# Side-chain substitutions in a minibinder against a Thermanaerothrix cupin

The target, a cupin type-2 domain-containing protein from Thermanaerothrix: MMDKPYILFENLTSLTPTVPANSILSRTLLQHPRLKVTLFAFGAGQELSEHTASMPAVIHILEGECDLRLGKDVYTLRDGAWVFMEAHTPHALLAHTDLRMLLLMLPE

The starting binder, 77 residues long: GIEDYSIYIPDGSPPYADVVIEIEDEEDVEKIQKFAKKLPVVKDVIINEDDGKYELHVWVKDKKEFIKKVEEFAKEN

Structure prediction before any mutation:
């Protein structure tokens, strides 16, 4: 019998209080059959090359500034930005500052 | 050398990387990450932490070449 039918994070950015220089750190927050949640911390200047994911995903910028490429389009995003991508959407990211972002993946 | 690690190739589900390296000892995470970032075959490296367990998630141009280089590095260090 489960203790609670929910999982609560009162403050996401506090879970990565130090952003490592010259690195990208991720922390798995939830692995549920219907939802995977990963918290990312990018050091300023770090990037993820263009790739695709096999499932739909949400990118939510919690803190910082980045360029996010979505297909042929490039957007400069800051705190509060929220992006839904269908499966197989090409994307790439370049952090301009130390960056914290949330990735939600929607497994079938 | 670095002994407590394992390497696998994910099948396209999470994790979505080309190669994953599970690393038991926290001090070895930085060593392997710094080595991997220097390799021309490597496109991206993420350090993943889940409940005190560490993985490197790596995107590469050639999986076989990368795995061989990591295994050689681990023997030497």
């Amino acid at each position: 019998m489960m203790d609670k039918p929910y999982i609560l994070f009162e403050n996401l950015t506090s879970l990565t209080p130090t952003v490592p220089a010259n690195s990208i750190l991720s922390r798995t927050l939830l692995q549920h059959p219907r939802l995977k949640v990963t918290l990312f911390a990018f050091g300023a200047g770090q990037e993820l090359s263009e790739h695709t994911a096999s499932m739909p995903a949400v990118i939510h910028i919690l803190e910082g500034e980045c360029d996010l490429r979505l297909g042929k389009d490039v957007y400069t995003l800051r705190d509060g930005a929220w992006v839904f991508m269908e499966a197989h959407t090409p994307h790439a990211l370049l952090a301009h500052t130390d960056l914290r972002m949330l990735l939600l993946m929607l497994p079938e | 050398g670095i002994e407590d690690y394992s390497i696998y190739i994910p099948d396209g589900s999470p994790p979505y990387a080309d190669v994953v390296i599970e690393i038991e000892d926290e001090e070895d995470v930085e060593k392997i990450q710094k080595f991997a970032k220097k390799l021309p075959v490597v496109k991206d490296v993420i350090i993943n932490e889940d409940d005190g367990k560490y993985e490197l998630h790596v995107w590469v141009k050639d999986k076989k070449e990368f795995i061989k280089k990591v295994e050689e590095f681990a023997k030497e260090n």

The site centres on the target strand from Ile24 to Thr28, which pairs with the binder's third strand. Beside it lie the target's hydrophobic Phe40 and Leu48 and its polar Asn22, Gln46 and Ser49. None of these binders was made or assayed, and all structures and binding effects are predictions.

Each variant is compared with the template, the best design up to that point. Target residues are identified as such, and all others belong to the binder.

## Lys37Phe, Lys43Leu and Glu49Asp

The first variant has phenylalanine in place of Lys37, leucine in place of Lys43 and aspartate in place of Glu49. Lys37, on the first helix, hydrogen-bonds to target Asn22 and Gln46. On the third strand, Lys43 grazes target Ser49, while Glu49 pairs with the backbone of target Ser26 and Thr28 and forms a salt bridge with target Arg27.

With these substitutions, the binder is predicted to bind less tightly. Asp49 keeps the salt bridge but loses the Thr28 pairing, and Leu43 remains marginal. Phenylalanine cannot supply lysine's hydrogen bonds, which may contribute.

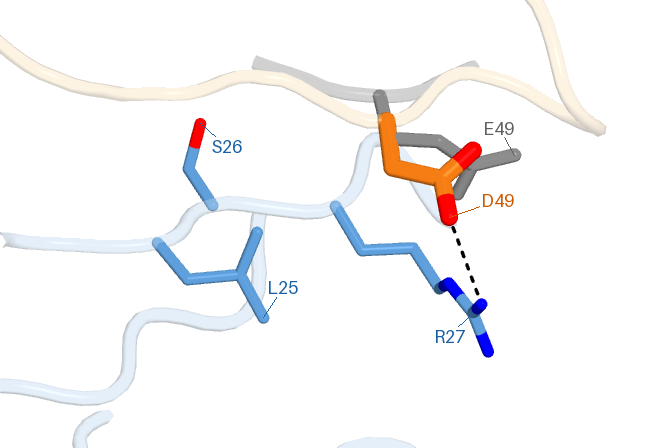
Aspartate replaces Glu49 near target Leu25, Ser26 and Arg27, with the old side chain gray, the new one orange and target residues blue. Only one of the repeated predictions is pictured each time, with dashes for its possible hydrogen bonds; only those that persist from model to model count as bonds in the text.

## Lys43His and Ile47Ala

Histidine stands in place of the peripheral Lys43, and alanine in place of Ile47, which pairs with the backbone of target Ile24 and Ser26 and packs against target Leu25.

This variant is expected to bind less strongly than the template. His43 makes little contact, and Ala47 preserves the pairing, but its methyl group falls short of Leu25. The missing hydrophobic contact is the likelier cause.

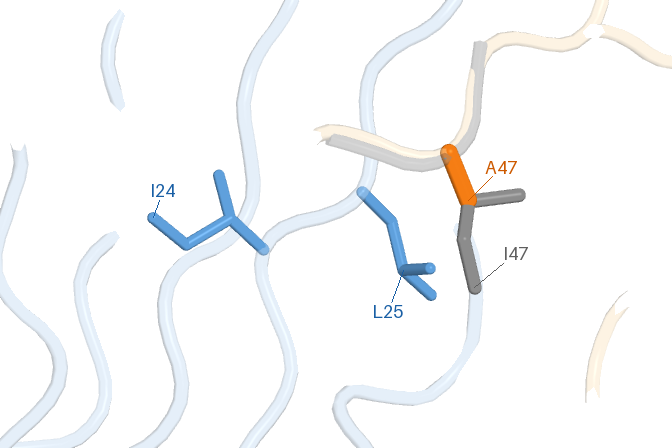
Alanine replaces Ile47 beside target Ile24 and Leu25.

## Tyr16Phe and Glu30Arg

Here phenylalanine is in place of Tyr16, a loop residue that brushes target Phe40 and Met105, and arginine in place of Glu30, a helix residue without a stable contact.

The predicted outcome is a gain in binding, and this variant becomes the template. Phe16 packs against target Ala53, Met55 and Met105, and Arg30 against target Pro20. Removing the hydroxyl may suit the ring to its nonpolar neighbours, although either substitution could be responsible.

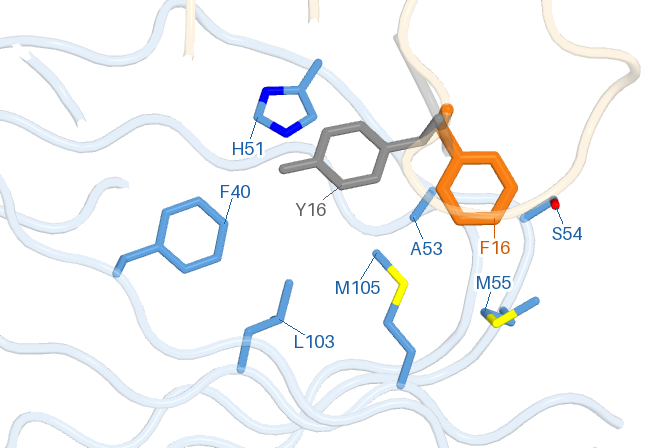
Phenylalanine replaces Tyr16 near target Phe40, Ala53, Met55 and Met105.

## Gln33Asn and Lys34Asp

The first helix receives asparagine in place of Gln33, which hydrogen-bonds to the backbone of target Asn22, and aspartate in place of Lys34, which has no lasting contact.

Predicted affinity goes up, and both substitutions join the template. Asn33 keeps the backbone bond and Asp34 adds another bond to Asn22, suggesting that short polar side chains fit this loop. Lys43 and Asp50 also gain hydrogen bonds to target Ser49 and Thr28, respectively, although Phe16 leaves target Ala53 and Met55.

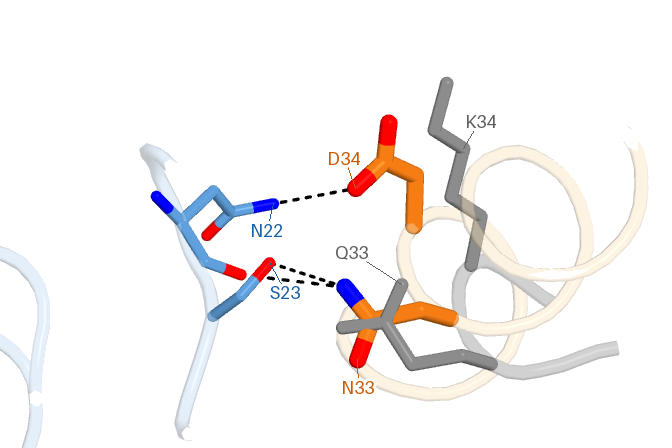
Asparagine and aspartate replace Gln33 and Lys34 beside target Asn22 and Ser23.

## Asp34Glu and Glu49Asp

Glutamate in place of Asp34 lengthens a partner of target Asn22, while aspartate in place of Glu49 shortens the partner of target Arg27.

Modelled binding is worse than that of the template. Glu34 only grazes Asn22, and Asp49 loses the salt bridge, which passes to Asp51. Since both charges are conserved, side-chain length probably matters at one or both positions.

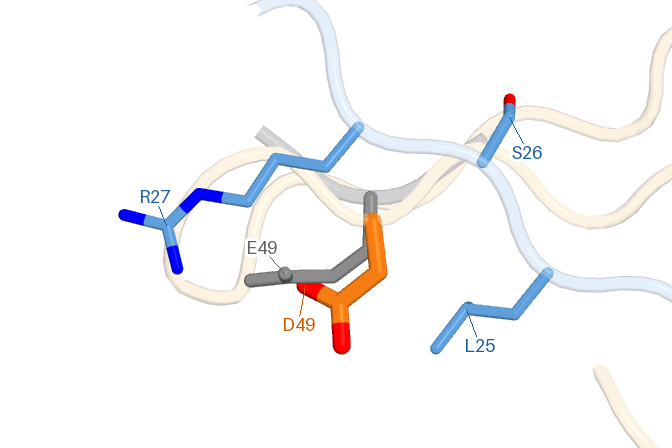
Aspartate replaces Glu49 near target Leu25, Ser26 and Arg27.

## Pro15Lys, Asp44Lys and Lys69Ala

This variant has lysine in place of both Pro15 and Asp44, and alanine in place of Lys69. Pro15 rests against target Met105, and Lys69, on the second helix, has no steady partner. Asp44, on the third strand, packs against target Leu48 and Ser49 and hydrogen-bonds to the serine's backbone and side chain.

The resulting binder is predicted to bind far less tightly. Its pose shifts, Lys15 loses Met105, and Lys44 turns to target Ile24 and the Glu47 backbone. Lysine cannot accept hydrogen bonds as aspartate does, which plausibly removes an anchor.

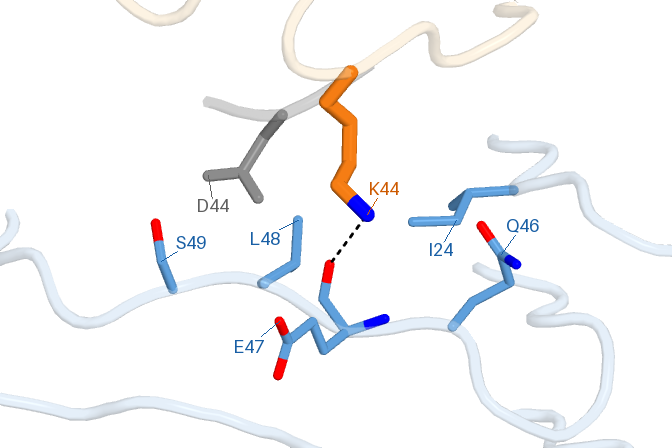
Lysine replaces Asp44 near target Ile24, Glu47, Leu48 and Ser49.

## Asp44Gln and Glu49Gln

Glutamine in place of both Asp44 and Glu49 neutralizes the acids that engage target Ser49 and Arg27.

The variant is computed to bind less strongly than the template. Gln44 bonds to the backbone of target Glu47 and Ser49 but misses the serine hydroxyl, and Gln49 forms no salt bridge. Amides seem to be incomplete substitutes for this pair of carboxylates.

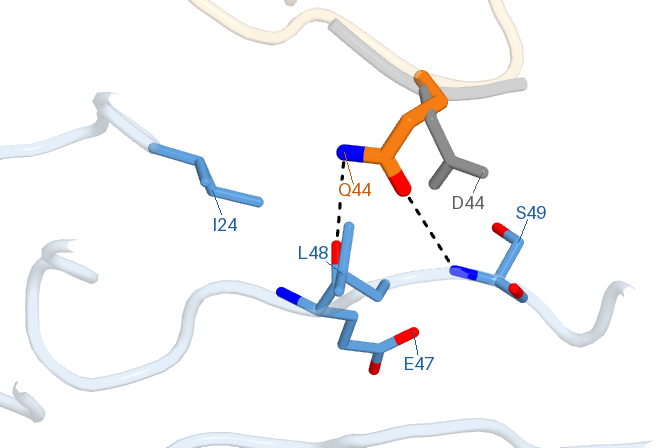
Glutamine replaces Asp44 near target Glu47, Leu48 and Ser49.

## Lys37Ser and Glu49Leu

Serine is in place of Lys37, which now packs against target Asn22 and bonds to target Gln46. Leucine is in place of Glu49, the partner of target Arg27.

The outcome is a large predicted loss of binding. Ser37, probably too short, makes no stable contact, and Asn33 and Asp34 also release Asn22. Leu49 maintains strand pairing but offers the arginine no charge.

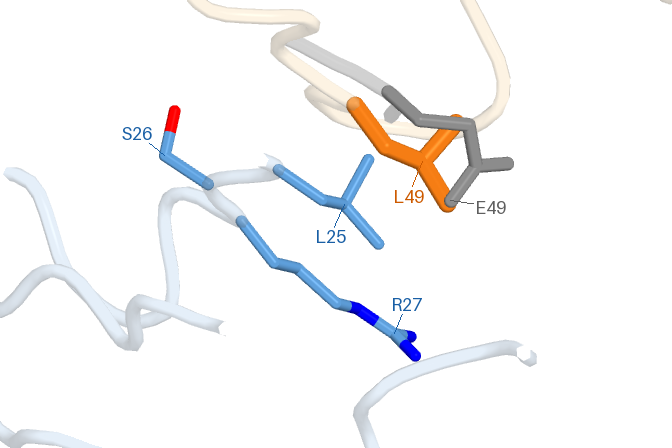
Leucine replaces Glu49 near target Leu25, Ser26 and Arg27.

## Ile47Lys and Asp50Glu

The third strand takes lysine in place of Ile47, which packs against target Leu25, and glutamate in place of Asp50, which bonds to the backbone of target Thr28.

Predicted affinity falls sharply. The complex cannot be modelled with confidence, so its contacts are unknown. A charge beside Leu25 could be unfavourable, but this remains conjecture.

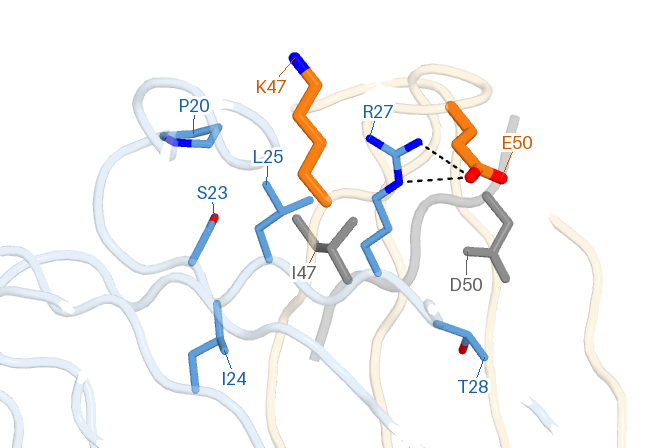
Lysine and glutamate replace Ile47 and Asp50 near target Ile24, Leu25, Arg27 and Thr28.

## Asn33Asp and Asp34Ser

Aspartate in place of Asn33 and serine in place of Asp34 alter both helix residues that hydrogen-bond to target Asn22.

Expected binding is poorer than the template's. Asp33 switches to target Ser23, Ser34 has no steady partner, and Lys37 trades target Gln46 for the Asn22 backbone. Aspartate lacks the amide donor of asparagine, which may explain the rearrangement.

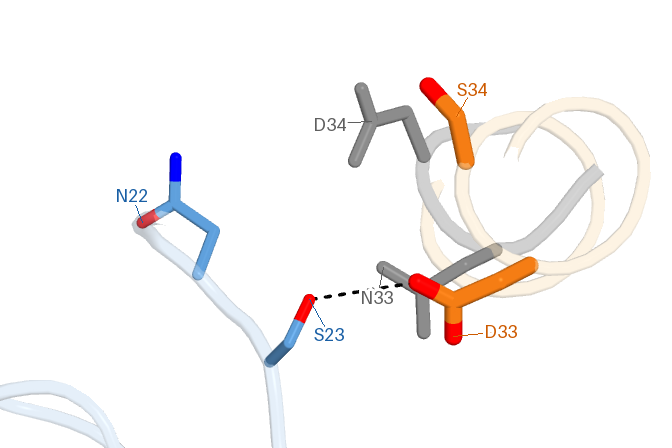
Aspartate and serine replace Asn33 and Asp34 beside target Asn22 and Ser23.

## Asn33Thr and Asp44Tyr

This variant carries threonine in place of Asn33, a partner of target Asn22, and tyrosine in place of Asp44, which bonds to target Ser49.

With this pair, the modelled binder holds the target far less tightly. Tyr44 packs against target Leu48 and Ser49 without hydrogen bonding. Thr33 disengages, and Asp34 and Lys37 lose their contacts. Packing alone apparently cannot replace these polar interactions.

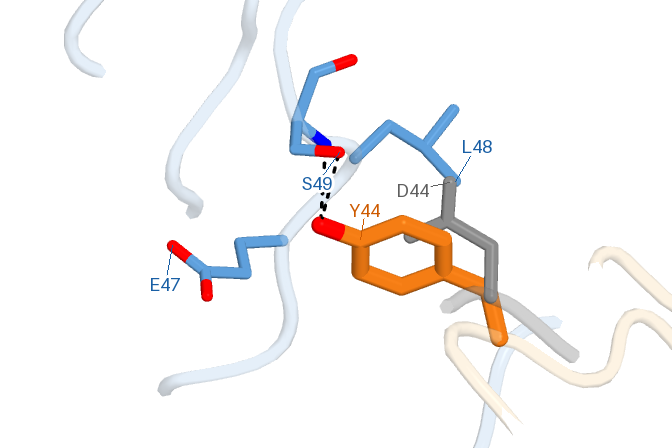
Tyrosine replaces Asp44 near target Glu47, Leu48 and Ser49.

## Pro15Ile, Lys43Arg and Ile46Lys

Isoleucine is in place of Pro15, arginine in place of Lys43 and lysine in place of Ile46. Pro15 touches target Met105, the Lys43 backbone bonds to target Ser49, and Ile46, on the third strand, nests among target Ile24, Phe40 and Leu48.

The variant is predicted to bind much less strongly than the template. Ile15 loses Met105, and Arg43 makes only glancing contacts. Lys46 bonds to target Ser26 but gives up Leu48, and placing a charge in this hydrophobic cluster is probably costly.

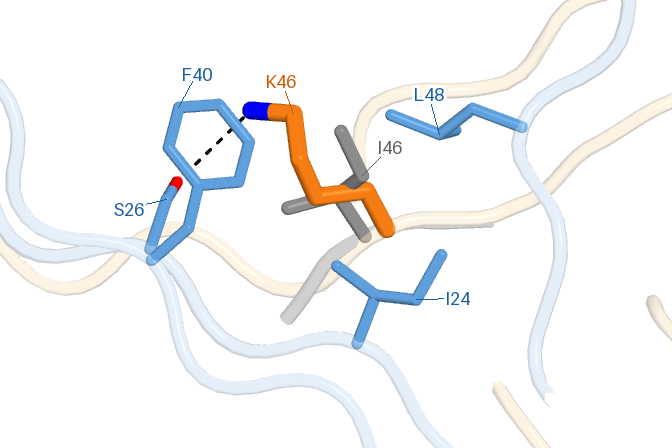
Lysine replaces Ile46 among target Ile24, Ser26, Phe40 and Leu48.

## Asp4Gly, Asn48Gln and Tyr54Trp

Here glycine is in place of Asp4, glutamine in place of Asn48 and tryptophan in place of Tyr54. Asn48 hydrogen-bonds to target Ser26, whereas Asp4, in a loop, and Tyr54, on the fourth strand, have no stable contacts.

The computed outcome is a gain in binding, and all three substitutions enter the template. Gly4 remains uninvolved, Gln48 merely brushes Ser26, Trp54 grazes target Leu25, and Lys43 loses its backbone bond. These contacts do not explain the improvement.

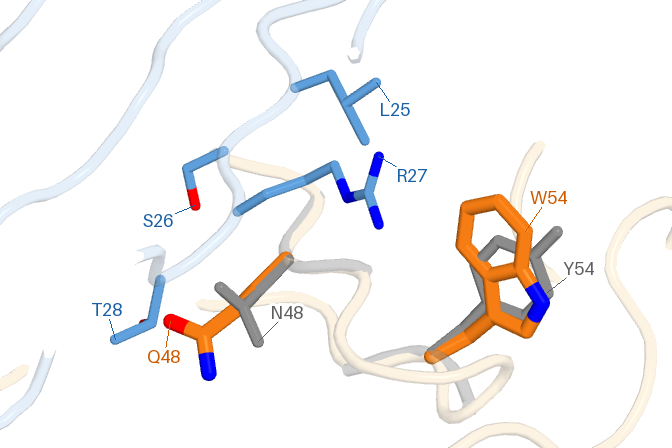
Glutamine and tryptophan replace Asn48 and Tyr54 near target Leu25 to Thr28.

## Asn33Arg and Gln48Asn

Arginine is in place of Asn33, which bonds to the backbone of target Asn22, and asparagine in place of Gln48, which lightly touches target Ser26.

Predicted affinity drops steeply. Asn48 bonds to target Ser26 and Thr28, but Arg33 moves to target Ser23, Asp34 releases Asn22, and Asp50 loses the Thr28 backbone. The long arginine may disturb the fit between helix and target loop.

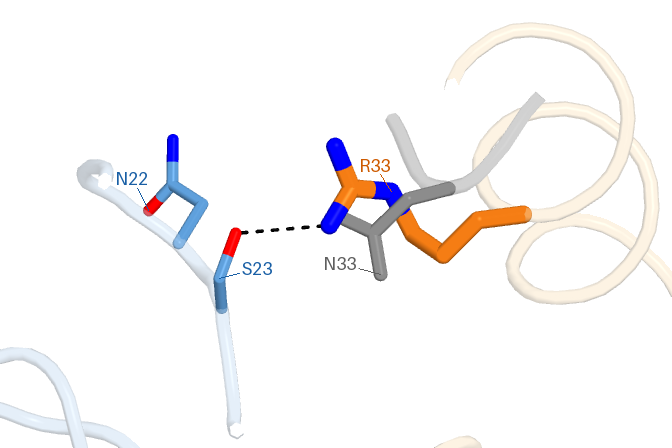
Arginine replaces Asn33 beside target Asn22 and Ser23.

## Lys37Gly, Lys43Ser and Glu49Asp

This variant has glycine in place of Lys37, serine in place of Lys43 and aspartate in place of Glu49. The original residues bond to target Gln46, graze target Ser49 and bridge to target Arg27, respectively.

Modelled binding is far worse than that of the template, and no reliable arrangement of the complex emerges. Glycine removes the side chain that reached Gln46 and may destabilize the helix, although the cause is uncertain.

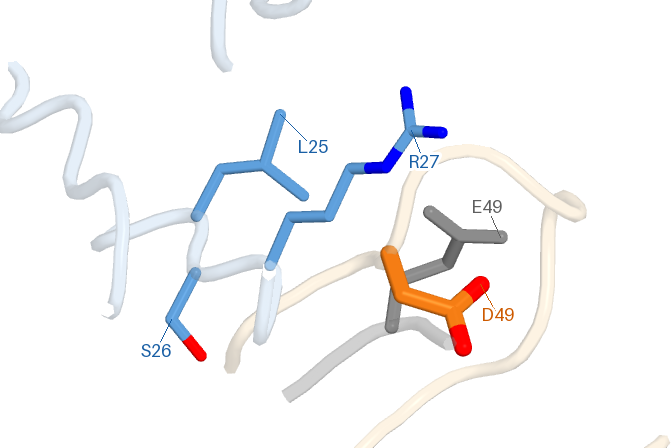
Aspartate replaces Glu49 near target Leu25, Ser26 and Arg27.

## Asp44Glu and Gln48Leu

Glutamate in place of Asp44 extends the acid that bonds to target Ser49, and leucine in place of Gln48 removes an amide near target Ser26.

With these changes, the binder is expected to bind much less tightly. Glu44 retains only its packing against target Leu48, and the new leucine scarcely touches target Leu25 and Ser26. The longer acid may sit poorly against Ser49, though the leucine could share responsibility.

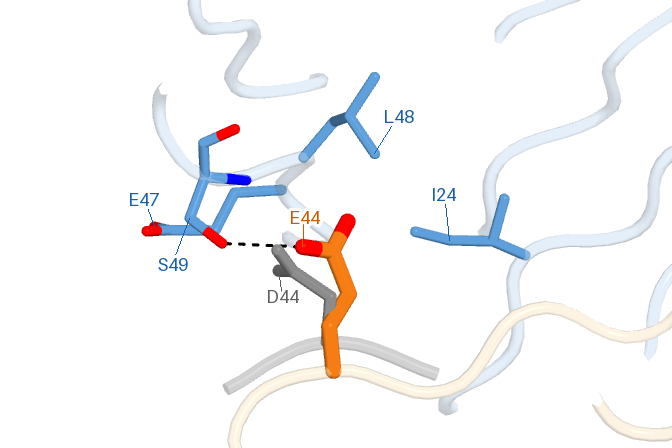
Glutamate replaces Asp44 near target Glu47, Leu48 and Ser49.

## Arg30Lys and Gln48Asn

Lysine is in place of Arg30, which by now has no steady contact, and asparagine in place of Gln48, at the edge of target Ser26.

This variant is predicted to bind less strongly than the template. Lys30 stays unengaged and Asn48 bonds to Ser26, but Asn33, Asp34 and Asp50 lose their hydrogen bonds. As before, a bond gained at position 48 seems not to offset losses elsewhere.

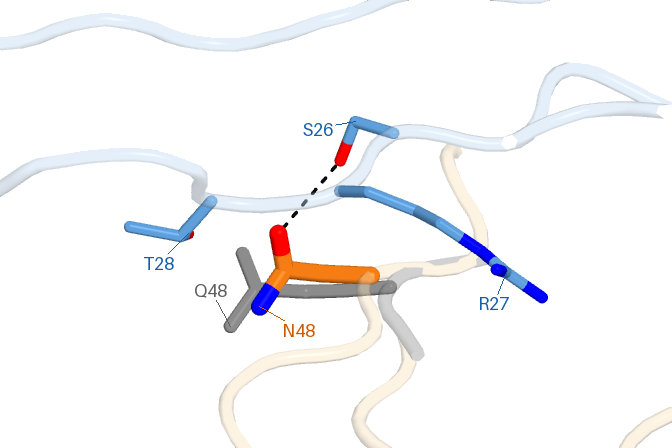
Asparagine replaces Gln48 near target Ser26, Arg27 and Thr28.

## Lys37Thr and Gln48Leu

Threonine stands in place of Lys37, which spans target Asn22 and Gln46, and leucine in place of Gln48, a slight contact of target Ser26.

The computed result is a large loss of binding. Thr37 has no stable partner, the leucine only brushes Ser26, and Asp34 and Asp50 lose their hydrogen bonds. Like serine, threonine probably lacks the reach needed at position 37.

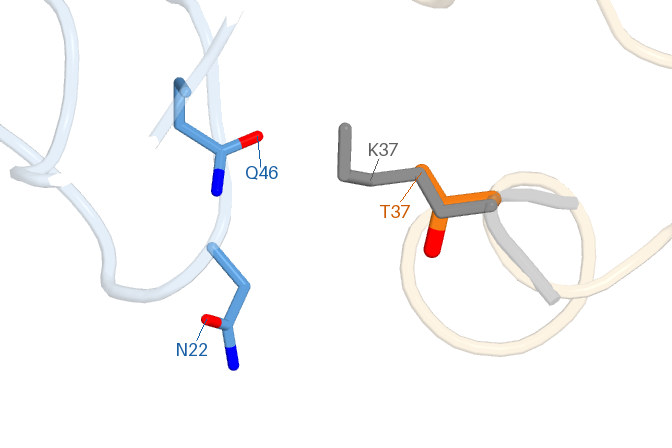
Threonine replaces Lys37 near target Asn22 and Gln46.

## Asp44Glu and Glu49Ala

Glutamate is in place of Asp44, the partner of target Ser49, and alanine in place of Glu49, the partner of target Arg27.

Predicted affinity goes down sharply. This time Glu44 reproduces the aspartate's contacts, while Ala49 keeps its backbone pairing but loses the salt bridge. That loss is the most visible explanation, although a cost from the longer acid cannot be excluded.

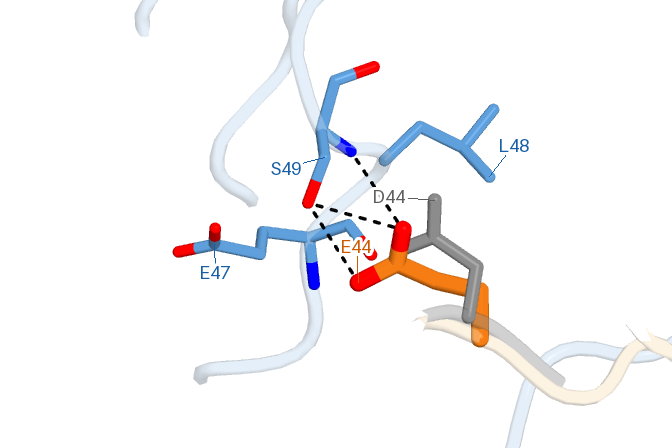
Glutamate replaces Asp44 near target Glu47, Leu48 and Ser49.

## The resulting design

The best design has this sequence: GIEGYSIYIPDGSPPFADVVIEIEDEEDVRKINDFAKKLPVVKDVIIQEDDGKWELHVWVKDKKEFIKKVEEFAKEN

It carries Gly4, Phe16, Arg30, Asn33, Asp34, Gln48 and Trp54. Its interface is modelled with confidence, and its predicted binding is far better than that of the starting binder.

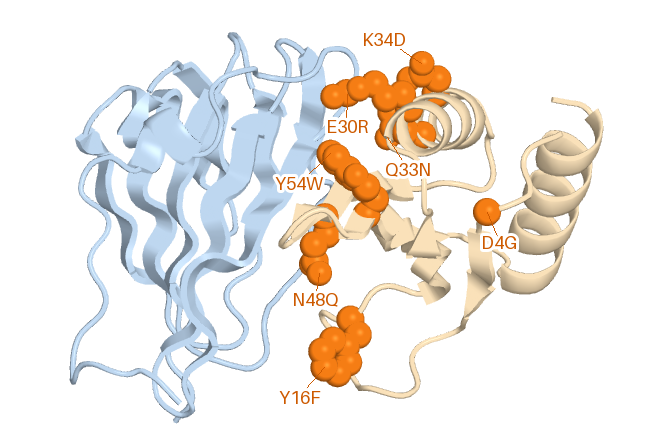
The final complex shows the target in pale blue, the binder in pale orange and the substituted side chains as orange spheres.

## What the target asks of a binder

Because substitutions were always combined, individual preferences are inferred. The predictions favour a strand that pairs with target Ile24 and Ser26 and presents hydrophobic side chains at positions 46 and 47, where isoleucines meet target Ile24, Phe40, Leu48 and Leu25. Acids flank this core: Asp44 for target Ser49, Glu49 for target Arg27, and Asp50 for the backbone of target Thr28.

On the helix, the predictions favour short, polar Asn33 and Asp34 against target Asn22, and the long Lys37 reaching target Gln46. They disfavour lysine at the hydrophobic positions, alanine at 47, and small or aromatic residues at 37. They also argue against altering the charge or length of Asp44 and Glu49, since every variant that did so has weaker predicted binding.